The target is structural protein P5 from Rikenellaceae, possibly a single domain of it: MSRGLDNNNPGNIRRSKVNYKGELHPSNDAAFKQFTSIEWGYRAMFILLDVYQRKYGLNTLRGMISRYAPPVENATDAYVHAVSDMTGIYPDEIIDTRDESTMVPMVAAMSRVENGVAASLADVRRGWALTGFDV

The starting binder is a 118-residue nanobody: QVQLVESGGGLVQAGGSLRLSCVVSGSITDIKATGWYRQAPGKQRELVAAIFSSGFKHYVDSVKGRFTISKDNAKKTVYLQMNSLKPEDTADYFCNLSLTPLEEGEVWGQGTQVTVSS

Here is the predicted structure of the unmutated complex.
């Protein structure tokens, strides 16, 4: 399995002062966060992207990916193109991080880029449910 | 400093095949992604295919099923196998590495010309 999947951290979220529900402390990985199960890792991705929208006004696939994968110029472009192609979301289309029909495919696509294997949609949806965004 | 050398281009008849190579040399850190790009005369450079450090591969629709990107980490080489070539694949082909942000540090090679005759 990939490093991200071994950490139950499919988004490869780096260690930081920000704590997410389901996070193990300390992480056994020197650079990346570790979660108790993969659905908590997916939940953390949804929460992170929602913070981008709510705090930083990032409303597009391109804007979110550019912040998520800090620019190494061509890596960001290729990442945006890959996620756009997999989801049908245009890079500059306005999206809502509280919309399950948009965000589940987006996070599944990001997981595939980060880990090299298709995400389990069941696991991604369990992560979505853990956000509480639906009420 | 990182340097890229593309090779393997040439003239080929429609339906033929070519294999492009991109050899990376110099001071090398972990490669996050390698992309193949192409530029036809008078057009903007466009992504063709990319391979990520995870092993994930991405292709634009016009080349899916015909082109294959791969890498050999021991040789620091990225390949683009191009099968079933069409005249519209005619372009200069460039590889690019996503190692650092780039205005000053990005190195594109000279490119390798692919010409597909009908």
């Amino acid at each position: 399995m990939s490093r991200g999947l071994d950490n139950n951290n499919p988004g490869n979220i780096r260690r930081s002062k920000v704590n997410y529900k389901g996070e193990l402390h300390p992480s056994n990985d020197a650079a990346f966060k570790q979660f108790t199960s993969i659905e908590w890792g997916y939940r953390a991705m949804f929460i992170l992207l929602d913070v981008y929208q709510r705090k930083y006004g990032l409303n597009t696939l391109r804007g979110m990916i550019s912040r998520y994968a800090p620019p190494v110029e061509n890596a960001t472009d290729a990442y945006v193109h890959a996620v756009s192609d997999m989801t049908g979301i245009y890079p500059d289309e306005i999206i809502d991080t509280r919309d399950e029909s948009t965000m589940v495919p987006m996070v599944a696509a990001m997981s595939r880029v980060e880990n090299g294997v298709a995400a389990s949609l069941a696991d991604v949806r369990r992560g979505w449910a853990l956000t509480g965004f639906d009420v | 400093q990182v340097q890229l050398v593309e090779s393997g281009g040439g003239l080929v008849q429609a339906g033929g095949s070519l294999r492009l190579s991109c050899v990376v040399s110099g001071s090398i850190t972990d490669i996050k992604a390698t992309g193949w790009y192409r530029q036809a005369p008078g057009k903007q450079r466009e992504l063709v295919a990319a391979i990520f450090s995870s092993g994930f591969k991405h292709y634009v629709d016009s080349v899916k099923g015909r082109f294959t990107i791969s890498k050999d980490n021991a040789k620091k080489t990225v390949y683009l196998q191009m099968n079933s070539l069409k005249p519209e694949d005619t372009a200069d082909y460039f590889c690019n590495l996503s190692l650092t942000p780039l205005e000053e540090g990005e190195v594109w090679g000279q490119g390798t010309q692919v010409t597909v005759s009908s």

The site combines the target's helical stretches at E73–M86 and R112–N115 with loop residues including R14 and A69–V72. The nanobody's CDR2 lies against the helices, while its CDR3 meets the target around V72–A75. Numbering runs sequentially along each chain, not by an antibody scheme. Every structure and outcome here is computed, with no measured affinity behind it. Each round mutates the baseline, meaning the best design so far.

Round 1 tries F52Y/S98W. In CDR2, F52 rests on target A78, Y79 and V113; in CDR3, S98 touches target V72 and A75 and hydrogen-bonds to the A75 backbone. The pair is predicted to be harmful and is dropped. No reliable pose emerges. A hydroxyl on a hydrophobic patch or tryptophan in a serine's space could each be responsible.

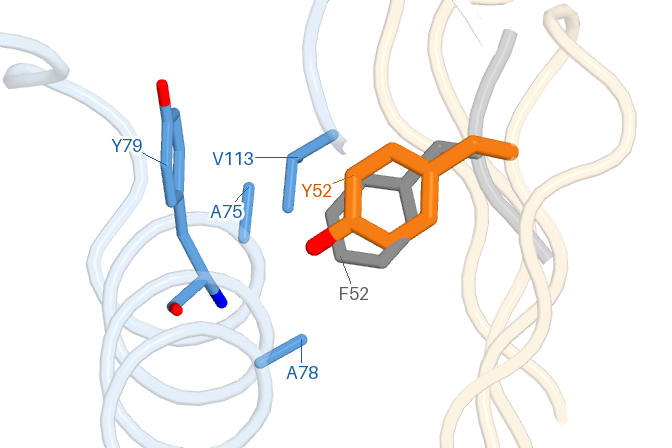
F52Y beside target A75, A78, Y79 and V113, with the old side chain gray, the new one orange and the target's residues blue. Only one of the repeated predictions is pictured each time, with dashes for its possible hydrogen bonds; some don't hold up in repeat predictions, and the text doesn't count them.

Round 2 makes E104Y/G105R at CDR3 positions with no consistent target contact. The variant is expected to be a stronger binder and becomes the baseline. Y104 lies against target P70 and P71, R105 grazes V72, and the binder's E106 gains hydrogen bonds to the backbone of target E73 and N74. Aromatic rings pack well on proline, a plausible benefit, though neither mutation is tested alone.

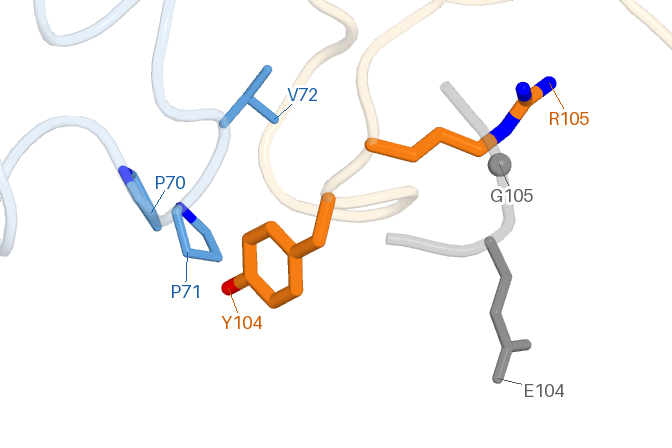
E104Y/G105R near target P70, P71 and V72, with the old binder laid onto the new pose.

In round 3, H58Y/T100S alters CDR2's H58, which contacts target H81, A82 and D85, and CDR3's T100, which brushes target R14. This is predicted to be beneficial, and both carry forward. Y58 still covers H81 and A82 and hydrogen-bonds to D85, while S100 has no persistent contact. The larger ring may fit the helix better, but the serine could also contribute.

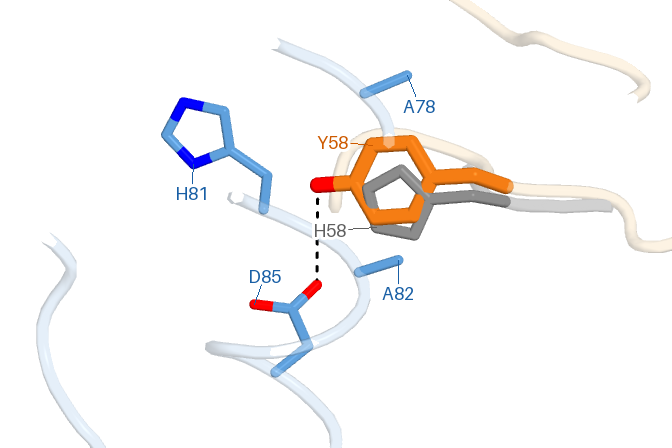
H58Y with target A78, H81, A82 and D85.

Round 4 is A50G/E106K. CDR2's A50 lightly touches target A78, and E106 hydrogen-bonds to target N74, including its backbone. The prediction is that the pair is severely damaging, so the baseline stands. The complex cannot be placed with confidence. Lysine cannot accept hydrogen bonds as glutamate does, and glycine may loosen the binder's strand.

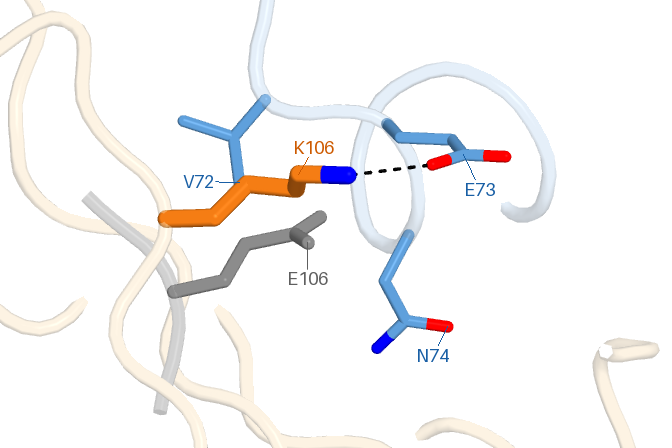
E106K with target V72, E73 and N74.

Round 5 introduces K32F/E103P. K32, in CDR1, only skims target A75, and CDR3's E103 has no lasting contact. Predicted to be advantageous, both mutations join the baseline. F32 settles against target A69, P70, A75 and Y79, a largely nonpolar patch that probably suits a ring better than a charge. P103 stays clear of the target, although it might stiffen the loop.

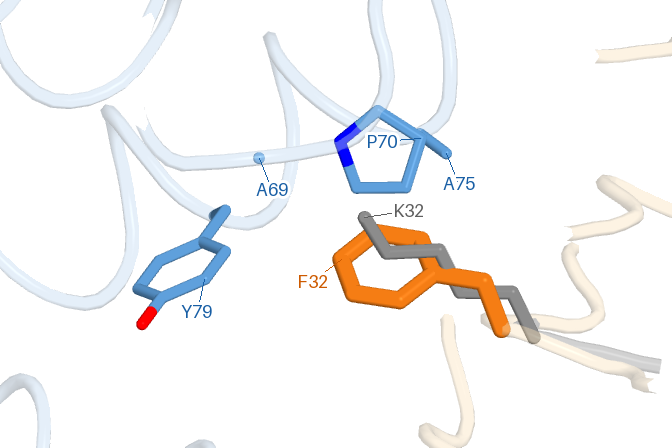
K32F with target A69, P70, A75 and Y79.

Round 6 tests F52I/S54Q in CDR2. F52 covers target A78, Y79 and V113, while S54 hydrogen-bonds to the V113 backbone and touches E114 and N115. A much weaker binder is expected, and it is set aside. I52 no longer reaches Y79, and Q54 keeps the packing but loses the hydrogen bond. Both the broad ring and the short donor may matter.

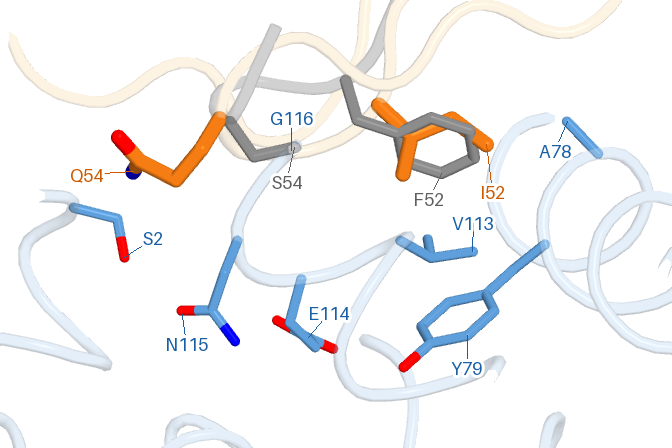
F52I/S54Q with target A78, Y79, V113, E114 and N115.

Round 7 makes F56P alone, replacing a CDR2 ring that sits against target A82, M86, R112 and V113. It is predicted to be highly deleterious and is discarded. P56 reaches only target R112 and G116, and the binder's Y58 loses its hydrogen bond to target D85. New bonds from binder Y37 and N96 to target N74 do not compensate. Proline probably leaves the hydrophobic patch uncovered and may distort the loop.

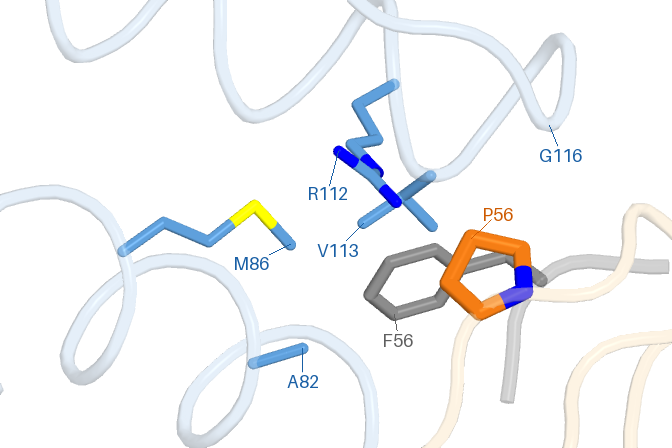
F56P with target A82, M86, R112, V113 and G116.

Round 8 brings F32R/Y104D. F32 contacts target A69, P70, A75 and Y79, and Y104 contacts target P70, P71 and V72. These mutations are predicted to be damaging, and both rings stay. R32 trades its packing for a salt bridge with target E114, while D104 touches only P71. The ion pair apparently cannot repay the lost nonpolar contact.

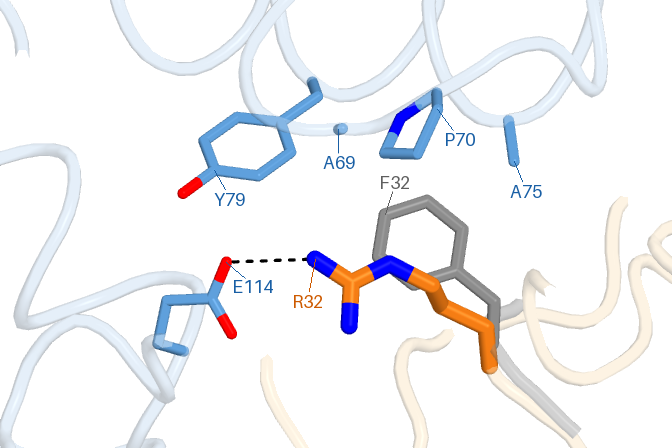
F32R with target A69, P70, A75, Y79 and E114.

In round 9, Y58F removes the hydroxyl that bonds to target D85 from the ring lying on H81 and A82. The mutation is predicted to be neutral, and the baseline keeps tyrosine. F58 packs against all three target residues. This suggests that ring packing matters more here than the hydrogen bond.

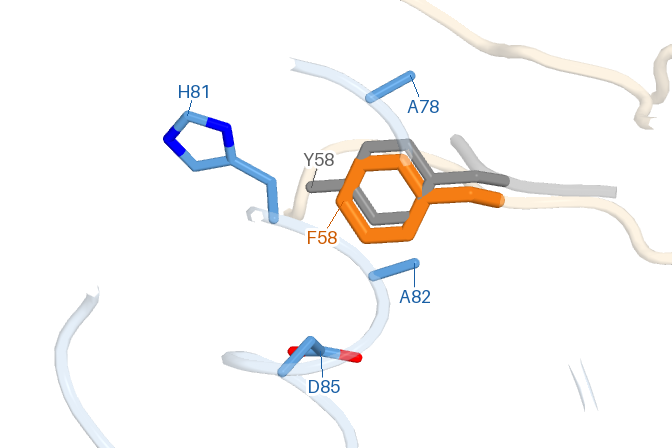
Y58F with target A78, H81, A82 and D85.

Round 10 combines F56H/S100L. F56 occupies the target's A82, M86, R112 and V113 patch, and S100 now touches target P70. The combination is predicted to be very harmful and is not kept. With no dependable pose, reasons are tentative: histidine may be too polar for that patch, or leucine too bulky beside P70.

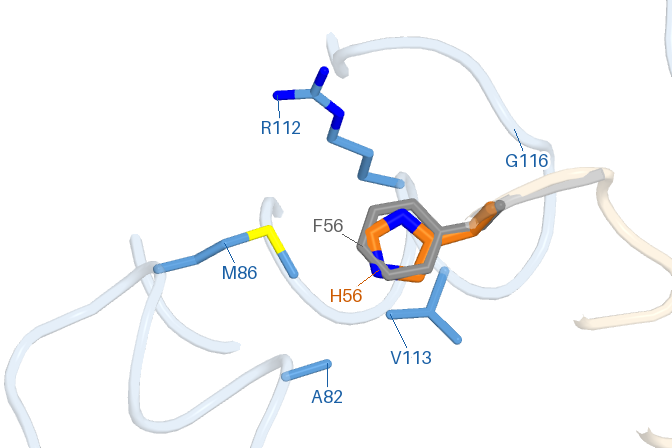
F56H near target A82, M86, R112 and V113, with the variant laid onto the earlier design's pose.

Round 11 pairs F52Y/S100M, changing the ring on target A78, Y79 and V113 and the serine beside target P70. This variant is expected to be a far weaker binder, leaving the baseline unchanged. Again the pose is unresolved. Tyrosine at 52 and a larger residue at 100 have each appeared in an earlier setback, but never alone, so both remain suspects.

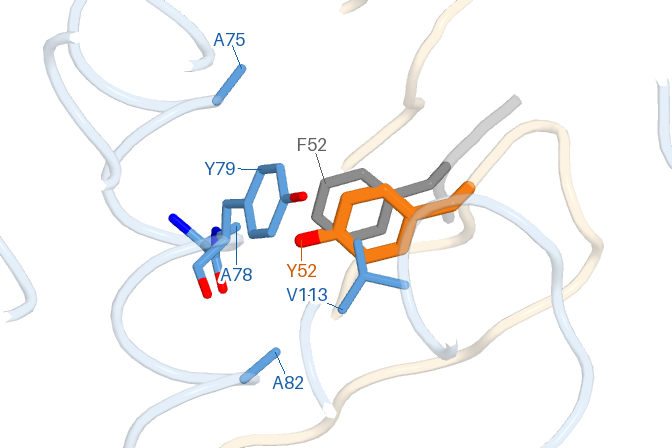
F52Y with target A75, A78, Y79, A82 and V113.

Round 12 makes K57A/L99T, in CDR2 and CDR3 respectively, where neither residue has a steady hold on the target. The pair is predicted to be helpful and is adopted. A57 remains out of contact, and T99 only grazes target P70 and V72. The contacts do not explain the gain.

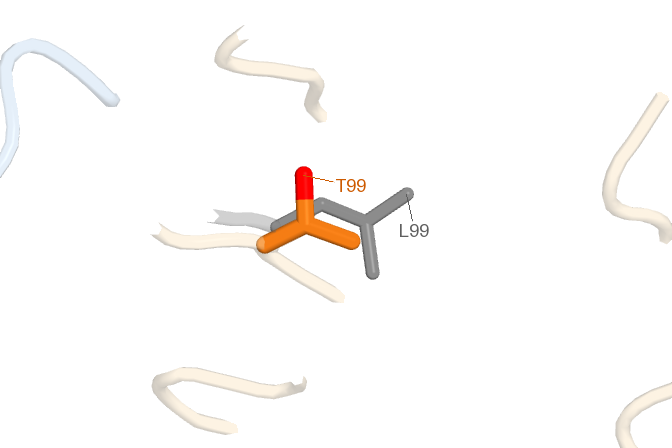
L99T, with no target residue close enough to be drawn.

Round 13 tries N96D at the base of CDR3, where the asparagine makes glancing contact with target N74. It is predicted to be strongly deleterious, so N96 stays. D96 packs against and hydrogen-bonds to N74, but the binder's E106 loses its bond to that residue's backbone. A second carboxylate may repel E106 or be costly to bury.

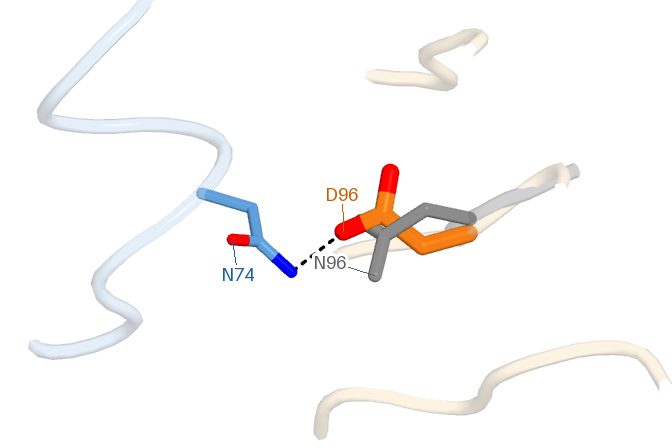
N96D with target N74.

Round 14 enlarges two CDR3 residues with S98N/Y104W. S98 touches target V72, and Y104 lies on target P70 and P71. The result is expected to be a weaker binder and is passed over. N98 adds contact with target A75 and W104 keeps both prolines, yet binder E106 again loses its bond to the target N74 backbone. The extra bulk may shift the loop.

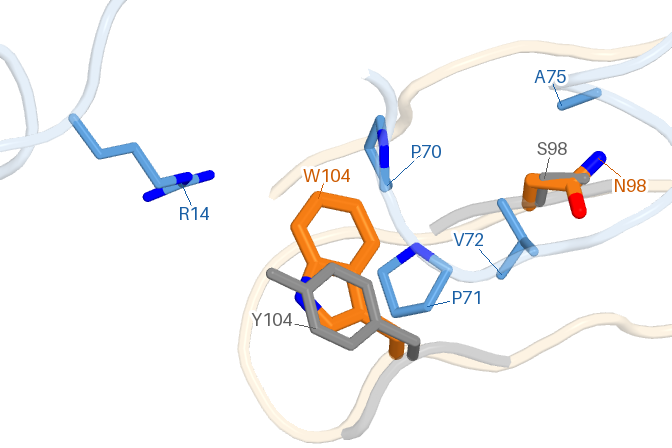
S98N/Y104W with target P70, P71, V72 and A75.

Round 15 tests S54Y/F56W. S54 bonds to the target's V113 backbone and touches N115, while F56 covers target A82, M86, R112 and V113. The mutations are predicted to be heavily damaging and are left behind. Y54 contacts target S2 and N115 and bonds to the R3 backbone instead, and W56 also loses V113. Larger side chains seem to pull CDR2 off that residue.

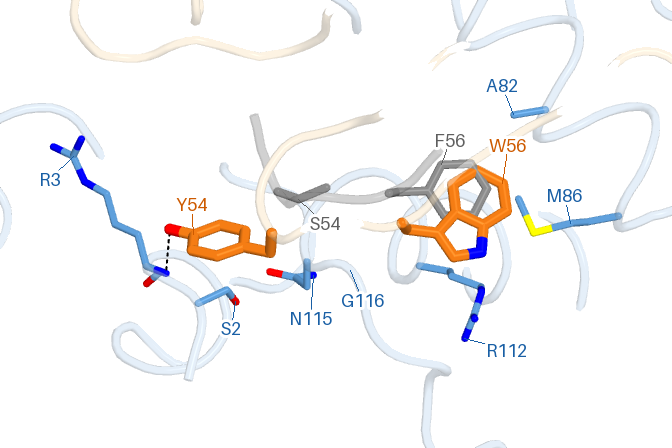
S54Y/F56W with target S2, R3, A82, M86, R112 and N115.

Round 16 makes P101E, at a CDR3 proline that just brushes target R14. This mutation is predicted to be beneficial and enters the baseline. E101 packs against R14 and forms a salt bridge with it, and the binder's F32 gains contact with target V72. Charge pairing is the likely reason, perhaps aided by a freer backbone.

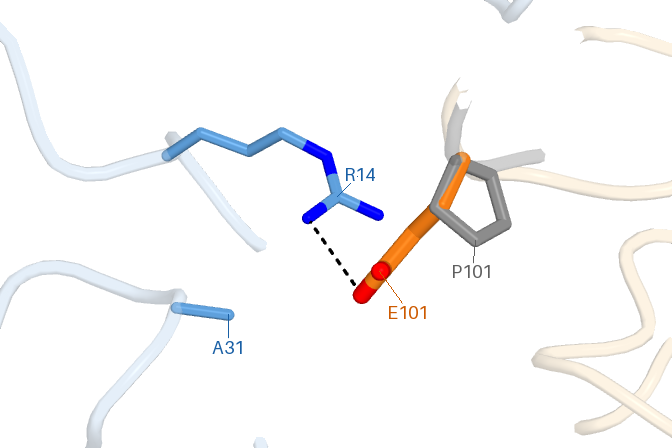
P101E with target R14 and A31.

That design is the best overall, carrying K32F/K57A/H58Y/L99T/T100S/P101E/E103P/E104Y/G105R. It has a confidently modelled interface and is expected to be a much stronger binder than the start.

Its sequence is: QVQLVESGGGLVQAGGSLRLSCVVSGSITDIFATGWYRQAPGKQRELVAAIFSSGFAYYVDSVKGRFTISKDNAKKTVYLQMNSLKPEDTADYFCNLSTSELPYREVWGQGTQVTVSS

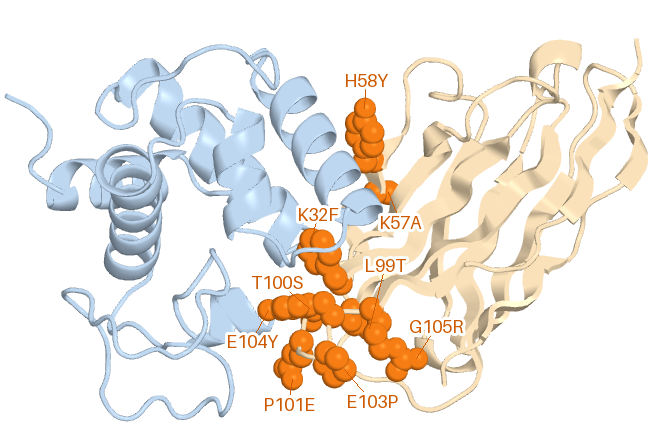
The whole final complex, with the target pale blue, the binder pale orange and side chains that differ from the start as orange spheres.

Against this target, the predictions favor aromatic rings on the nonpolar surfaces. Binder F52 covers target A78, Y79 and V113, and F56 covers A82, M86, R112 and V113. Binder F32 fills the patch around target P70 and Y79, Y104 rests on P70 and P71, and tyrosine or phenylalanine at 58 lies along H81 and A82.

The favored polar contacts are specific: binder S54 to the target V113 backbone, binder E106 to target N74, and binder E101 to target R14. The framework also keeps L47 on target A78 and a salt bridge from K64 to target D85.

The predictions most directly disfavor proline at binder position 56 and aspartate at 96. Paired mutations also caution against other replacements at 52 and 56, extra bulk at 54, 98 and 100, charges at 32 and 104, and lysine at 106. A new hydrogen bond or salt bridge looks like a poor trade when it disrupts existing packing or a backbone bond.